Side-chain changes in a minibinder against an Arthrobacter SRPBCC protein

The target is an SRPBCC domain-containing protein from Arthrobacter: MSQAPDAFGELTRDGDAVDVRLTMNYDVAAENLWQAITTASHLASWFATVEGELTEGGRCHVVFNEDNPEQRINGTIEECVTAQRLVLGWEMESHPDSTVIAELSDAGSPGSGPGTTLVLEHLRMRDDTAAAYAAGWQAYLEALEGHLAGRTDIKDRWETRWQALLPVYLHSVSELQH

The starting design is a 72-residue minibinder: DEDREEIIELLRIIIKLKKELRKLKKSGDDEDTKEKKKEIKEKLKYYKDKFIKYVKDNGDYSFFLPFFTFFI

The two are predicted to dock like this:
């Protein structure tokens, strides 16, 4: 492990809220990446237990902590364009509603094989929770890479990465202008 | 600051214990493993309760509580 975490999420002030944008490249075709981010069995490996309909107008429930399944995110699928774009209303108790956007774009070439760029945004987060979310999303995007590579110790790695990234993102939020 | 460092230390302890518990869950159900699992679960409850109390008592850090209950 390097001596310092390499945080790549971009935080910006959005009125009284904070947005995060993370960009990551994966060595798979967009259709394969789409399956990994929209199929319950894949999501359970690198992300969370997701129940419900991941289709436009559908609703889903996201449970990260199986020891406390009553604490869940209620998701509303606002847009769903296969292999291109997913827009999710992100609703949780004690937190203003926010929006998560995943956009996929082709990054492959005939000479280098399949590739996909994922841009993930979480918009209108409370500024006091934004650092924790940014660290969490980066750790999940790194876990997604592990999932696509067939790794099996993903849960252990997420928590370690989140812990390492949190102080860096706390500093980043503290530097944002009011 | 000192409060921020304490919160991060409590999180580190909780995460370490969660990792140990997952490792033991893969080891089966012999009596030594069951006793170790019980011990870790008790420590995990202790440190989770301590974290929750600390962030509630230190209002500037209460923002961790919603994230913690959903994700940790």
């Amino acid at each position: 492990m390097s001596q310092a975490p390499d945080a790549f999420g971009e935080l910006t002030r959005d009125g009284d809220a904070v947005d995060v944008r993370l960009t990551m490249n994966y060595d798979v075709a967009a259709e394969n990446l789409w399956q990994a981010i929209t199929t319950a069995s894949h999501l359970a490996s690198w992300f969370a237990t997701v129940e419900g309909e991941l289709t436009e107008g559908g609703r889903c429930h996201v449970v990260f902590n199986e020891d406390n399944p009553e604490q869940r995110i209620n998701g509303t699928i606002e847009e769903c364009v296969t292999a291109q774009r997913l827009v999710l209303g992100w609703e949780m108790e004690s937190h203003p509603d926010s929006t998560v956007i995943a956009e996929l774009s082709d990054a492959g070439s005939p000479g280098s094989g399949p590739g996909t760029t994922l841009v993930l945004e979480h918009l209108r987060m409370r500024d006091d929770t934004a650092a924790a979310y940014a660290a969490g999303w980066q750790a999940y995007l790194e876990a997604l890479e592990g999932h696509l590579a067939g790794r099996t110790d993903i849960k252990d790695r997420w928590e370690t990465r989140w812990q390492a990234l949190l102080p860096v993102y706390l500093h980043s939020v503290s530097e944002l202008q009011h | 600051d000192e409060d921020r460092e304490e919160i991060i230390e409590l999180l580190r302890i909780i995460i370490k214990l969660k990792k140990e518990l997952r490792k033991l869950k893969k080891s089966g159900d012999d009596e030594d493993t069951k006793e170790k699992k019980k011990e870790i679960k008790e420590k995990l409850k202790y440190y989770k309760d301590k974290f929750i109390k600390y962030v509630k008592d230190n209002g500037d850090y209460s923002f961790f509580l919603p994230f913690f209950t959903f994700f940790i």

All structures here are modeled, and every effect on binding is a prediction drawn from them, not a measurement.

The first round makes the change R4->M in the binder's first helix, which is predicted to be tolerated. The arginine donates a hydrogen bond to the backbone of target P167 and rests against target L170. Methionine keeps only the L170 contact, which binder F63 now shares. Added nonpolar contact may offset the lost bond, and the starting design remains the running best.

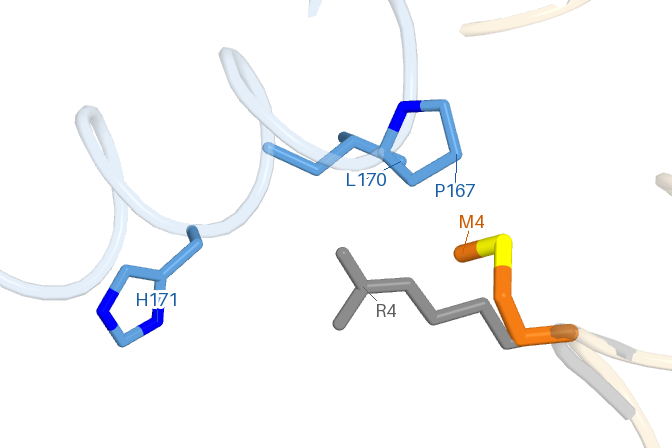
R4->M beside target P167, L170 and H171, with the old side chain gray, the new one orange and target residues blue. These views use one predicted model apiece and draw its polar contacts as dashes; a bond that most other predictions lack is treated as absent in the text.

Round two combines F67->W and F71->A in the third helix, and comes out behind in the prediction. Binder F67 lies against target A132, Y133 and W162, and binder F71 against target F64 and Y133. The variant cannot be placed reliably on the target. The larger tryptophan may crowd this aromatic patch, or alanine may leave a gap, but the two effects cannot be separated. Both phenylalanines stay.

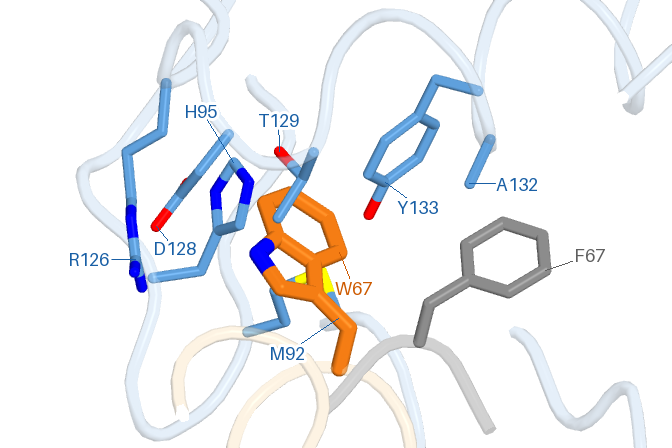
F67->W, laid onto the earlier design's pose, near target M92, H95, R126, A132 and Y133.

In round three, I72->V at the binder's C-terminus is predicted to be damaging. The isoleucine sits against two target tryptophans, W158 and W162. Valine is only one carbon smaller, yet the modeled binding arrangement becomes uncertain. This suggests that the full reach of isoleucine matters against these broad rings, and I72 is kept.

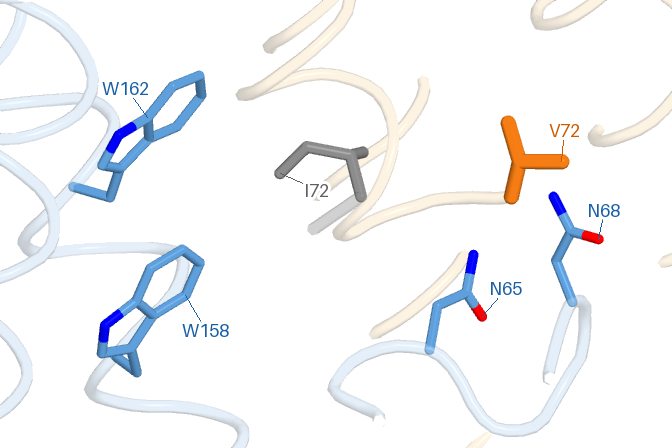
I72->V, laid onto the earlier design's pose, with target N65, N68, W158 and W162.

Round four pairs K25->R in the first helix with F70->I in the third, and comes out ahead in the prediction. Binder K25 has no consistent partner, while the arginine just grazes target D67. Binder F70 contacts target Q71, R72, I73 and M92. Isoleucine trades R72 for target F64, and its backbone forms a hydrogen bond with that of target N65. A branched side chain may let the main chain settle closer to this target loop, although neither change is tested alone. Both enter the running best.

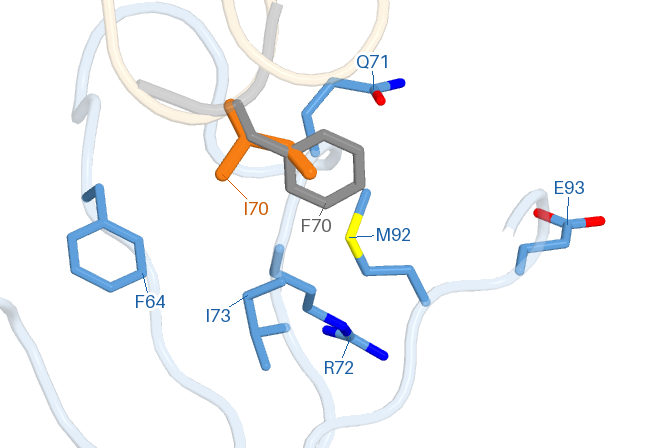
F70->I among target F64, Q71, R72, I73 and M92.

Round five tries L11->A in the first helix, and the change is predicted to be damaging. The leucine leans on target W162, the same ring that binder I72 touches. With alanine, no dependable complex emerges. A methyl group is probably too small to cover the tryptophan, so leucine remains.

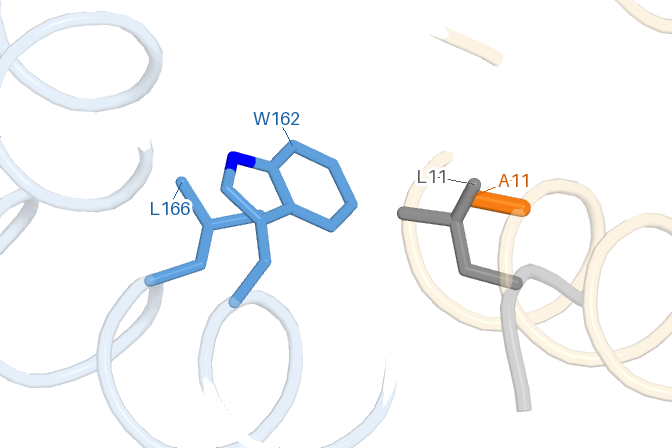
L11->A next to target W162 and L166.

In round six, R22->H in the first helix and I72->Q at the terminus together come out far behind in the prediction. Binder R22 forms salt bridges with target D156 and E159, while I72 touches the two target tryptophans and hydrogen-bonds through its backbone to target N65. The variant's position on the target is unresolved. Histidine is shorter than arginine and mostly uncharged, and glutamine brings a polar amide to a nonpolar site. Either could be responsible, and neither is adopted.

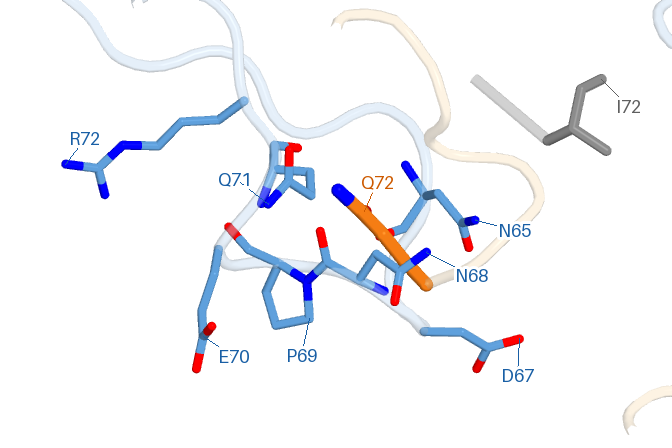
I72->Q, laid onto the earlier design's pose, beside target N65, D67, N68, Q71 and R72.

The change in round seven, F71->H in the third helix, is predicted to be advantageous. Histidine preserves the phenylalanine's contacts with target F64 and Y133 and adds a hydrogen bond to Y133. A flat ring carrying nitrogen atoms can both pack against a tyrosine and pair with its hydroxyl. That plausibly outweighs the loss of a backbone hydrogen bond from binder T69 to target N68. H71 joins the running best.

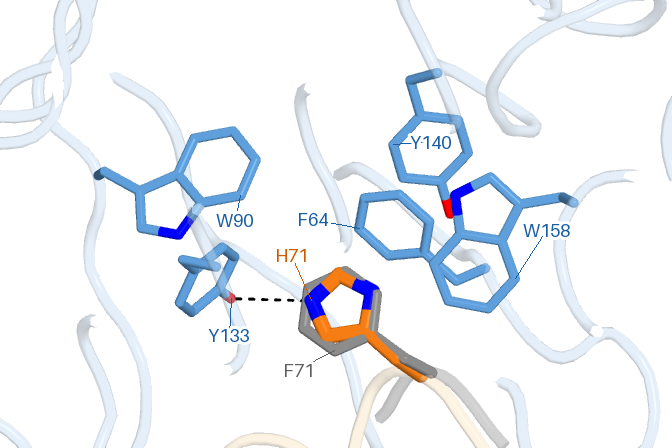
F71->H with target F64, W90, Y133, Y140 and W158.

Round eight tests I72->F at the terminus, which comes out behind in the prediction. Phenylalanine still reaches target W158 and W162, and its backbone bonds to target N65. However, neighboring binder H71 loses both its packing and its hydrogen bond with target Y133, and binder T69 parts from target Q71. The bulkier ring seems to keep its own partners at its neighbors' expense. With valine also behind, the site appears selective for size, and isoleucine stays.

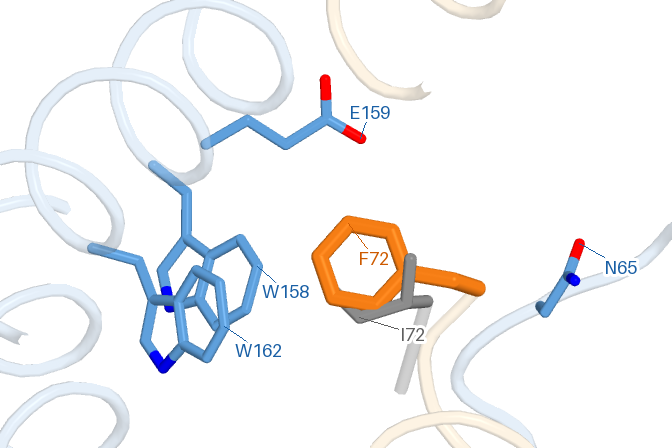
I72->F beside target N65, W158, E159 and W162.

Round nine brings I8->L and I15->V to the first helix, a pair predicted to be advantageous. Leucine retains the contact with target P167 and extends to target L166. Valine stays against target E159 and Q163 but gives up W162. These modest shifts in shape may seat the binder helix better along the target helix, though the gain cannot be assigned to either one. Both are carried forward.

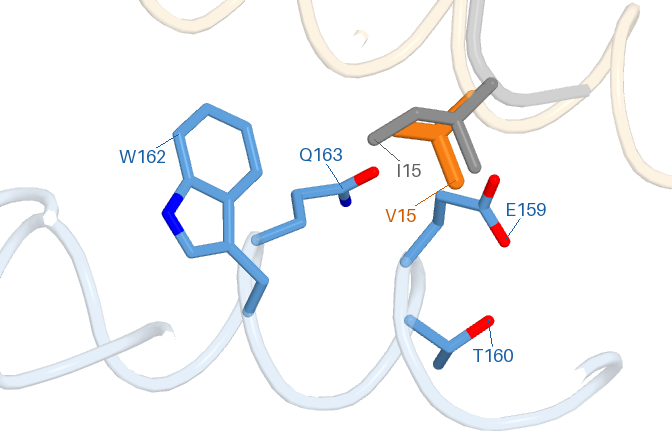
I15->V facing target E159, T160, W162 and Q163.

With F63->D in the third helix, round ten comes out ahead in the prediction. Old and new residues alike touch target R126 and make a backbone hydrogen bond to target T129. Elsewhere, binder P66 gains a contact with target M92 and I70 with target Q71, while binder I72 loses target W158. An acid might suit the vicinity of an arginine, but no salt bridge appears, so the contacts do not clearly explain the gain. The running best takes D63.

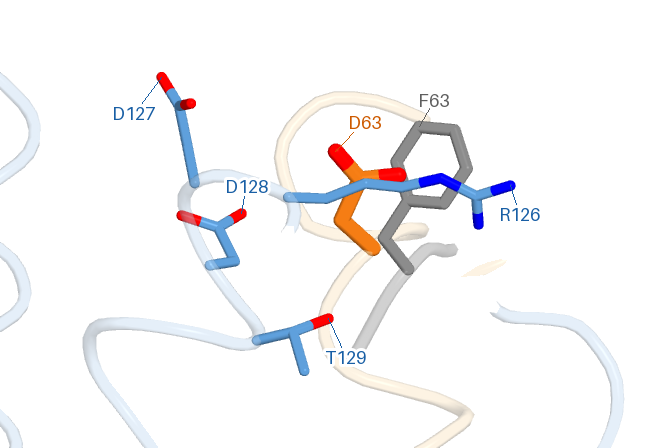
F63->D near target R126, D127, D128 and T129.

Round eleven combines K26->R in the first helix, D60->K in a loop and F64->E in the third helix, and is predicted to be severely damaging. Binder K26 has a salt bridge to target D156, D60 only brushes target D128, and binder F64 lies on target A132, W162 and L166. The variant yields no trustworthy arrangement. Arginine conserves the charge at position 26, so glutamate on a nonpolar surface close to acidic D128 is a likelier cause, though it is not isolated. All three changes are set aside.

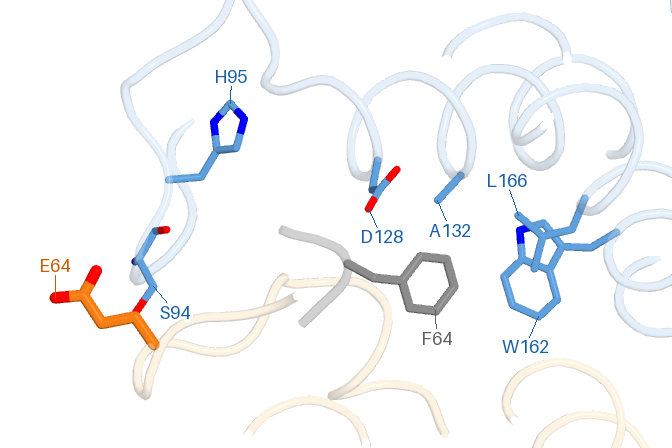
F64->E, laid onto the earlier design's pose, with target D128, A132, W162 and L166.

Round twelve joins D57->E in the second helix to D60->K in the loop and F64->L in the third helix, and comes out ahead in the prediction. Neither E57 nor K60 holds a lasting target contact. Binder L64 rests on target D128 in place of the phenylalanine's three partners. Binder I72 regains target W158, while L8 loses target L166. The contacts leave the gain largely unexplained, but K60 is evidently acceptable here, which points to the other changes in round eleven. All three changes pass into the running best.

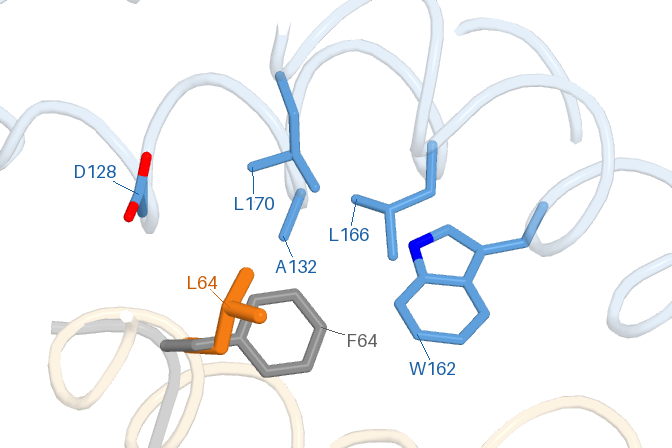
F64->L with target D128, A132, W162, L166 and L170.

In round thirteen, R4->M in the first helix and F68->I in the third are predicted to be tolerated. Binder R4 by now only skims target P167 and H171, whereas methionine settles on P167 and L170. Isoleucine reaches target W162, where F68 has no regular partner. The extra contacts bring no clear benefit, perhaps because other binder residues already cover much of this surface. The running best is unchanged.

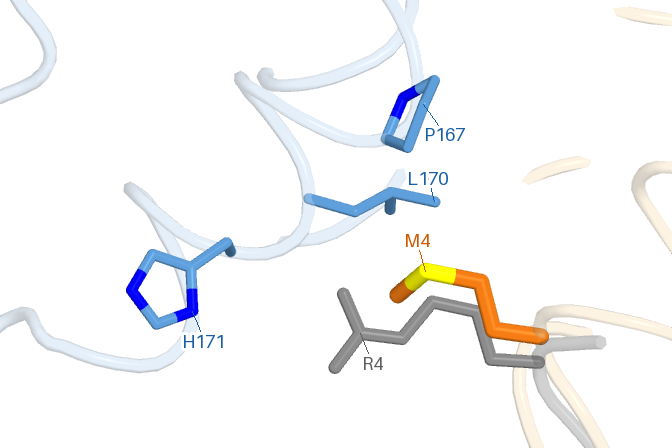
R4->M alongside target P167, L170 and H171.

Round fourteen makes R12->N in the first helix and T69->N in the third, and comes out well behind in the prediction, by a wide margin. Binder R12 lies along target Q163, and T69 against target Q71. With the asparagines, the modeled complex is unreliable. Asparagine offers less nonpolar surface than either residue and is a poor helix former, so packing or helix stability could suffer at either site. Both original residues are retained.

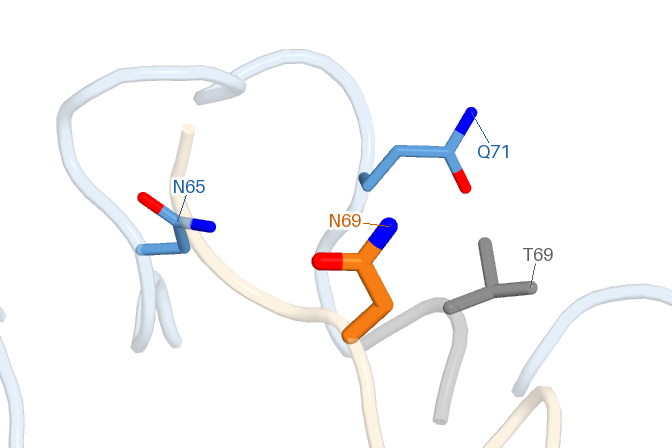
T69->N, laid onto the earlier design's pose, near target N65 and Q71.

Round fifteen applies R4->M alone and comes out level in the prediction. Methionine touches target L170 in place of the arginine's faint contacts with P167 and H171, while binder R12 loses target Q163. This end of the first helix appears indifferent between the two side chains, and R4 stays.

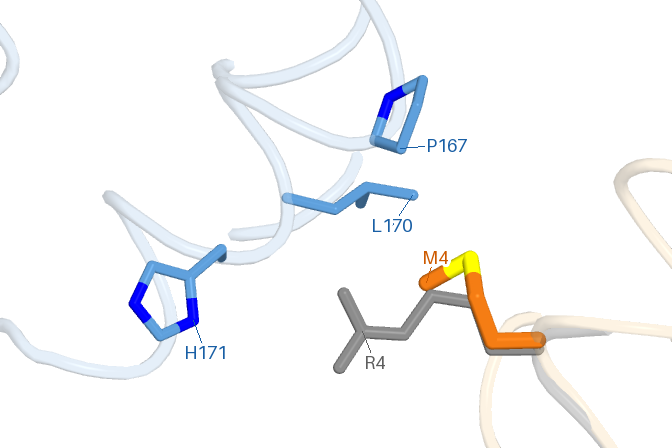
R4->M shown with target P167, L170 and H171.

The best design overall comes from round twelve and is far ahead of the start in the prediction, with a confidently modeled interface. It carries I8->L, I15->V, K25->R, D57->E, D60->K, F63->D, F64->L, F70->I and F71->H.

Its sequence is: DEDREEILELLRIIVKLKKELRKLRKSGDDEDTKEKKKEIKEKLKYYKDKFIKYVKENGKYSDLLPFFTIHI

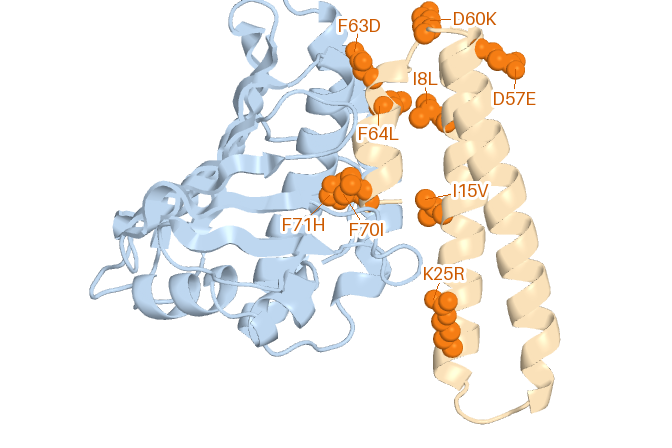
The whole final complex, with the target pale blue, the binder pale orange and side chains that differ from the start as orange spheres.

The predictions favor a binder that covers the target's aromatic residues with closely sized nonpolar side chains. Binder L11 meets target W162, I72 meets W158 and W162, and F67 touches both tryptophans as well as A132 and Y133. Beside them, the favored design has a branched I70 against target F64, I73 and M92, and a histidine at 71 that both packs against and hydrogen-bonds to target Y133.

Around this center, it uses medium aliphatic residues at binder positions 8, 15 and 64, and aspartate at 63 near target R126. Binder K18, R22, R25 and K26 supply long, positive side chains for target E159, D156 and D67, although none is tested alone. Position 4 accepts arginine or methionine.

The predictions most clearly disfavor alanine at binder position 11 and either valine or phenylalanine at 72. Tryptophan at 67, alanine at 71, histidine at 22, glutamine at 72, glutamate at 64, arginine at 26 and asparagine at 12 or 69 also warrant caution, though each falls behind only in combination with other changes.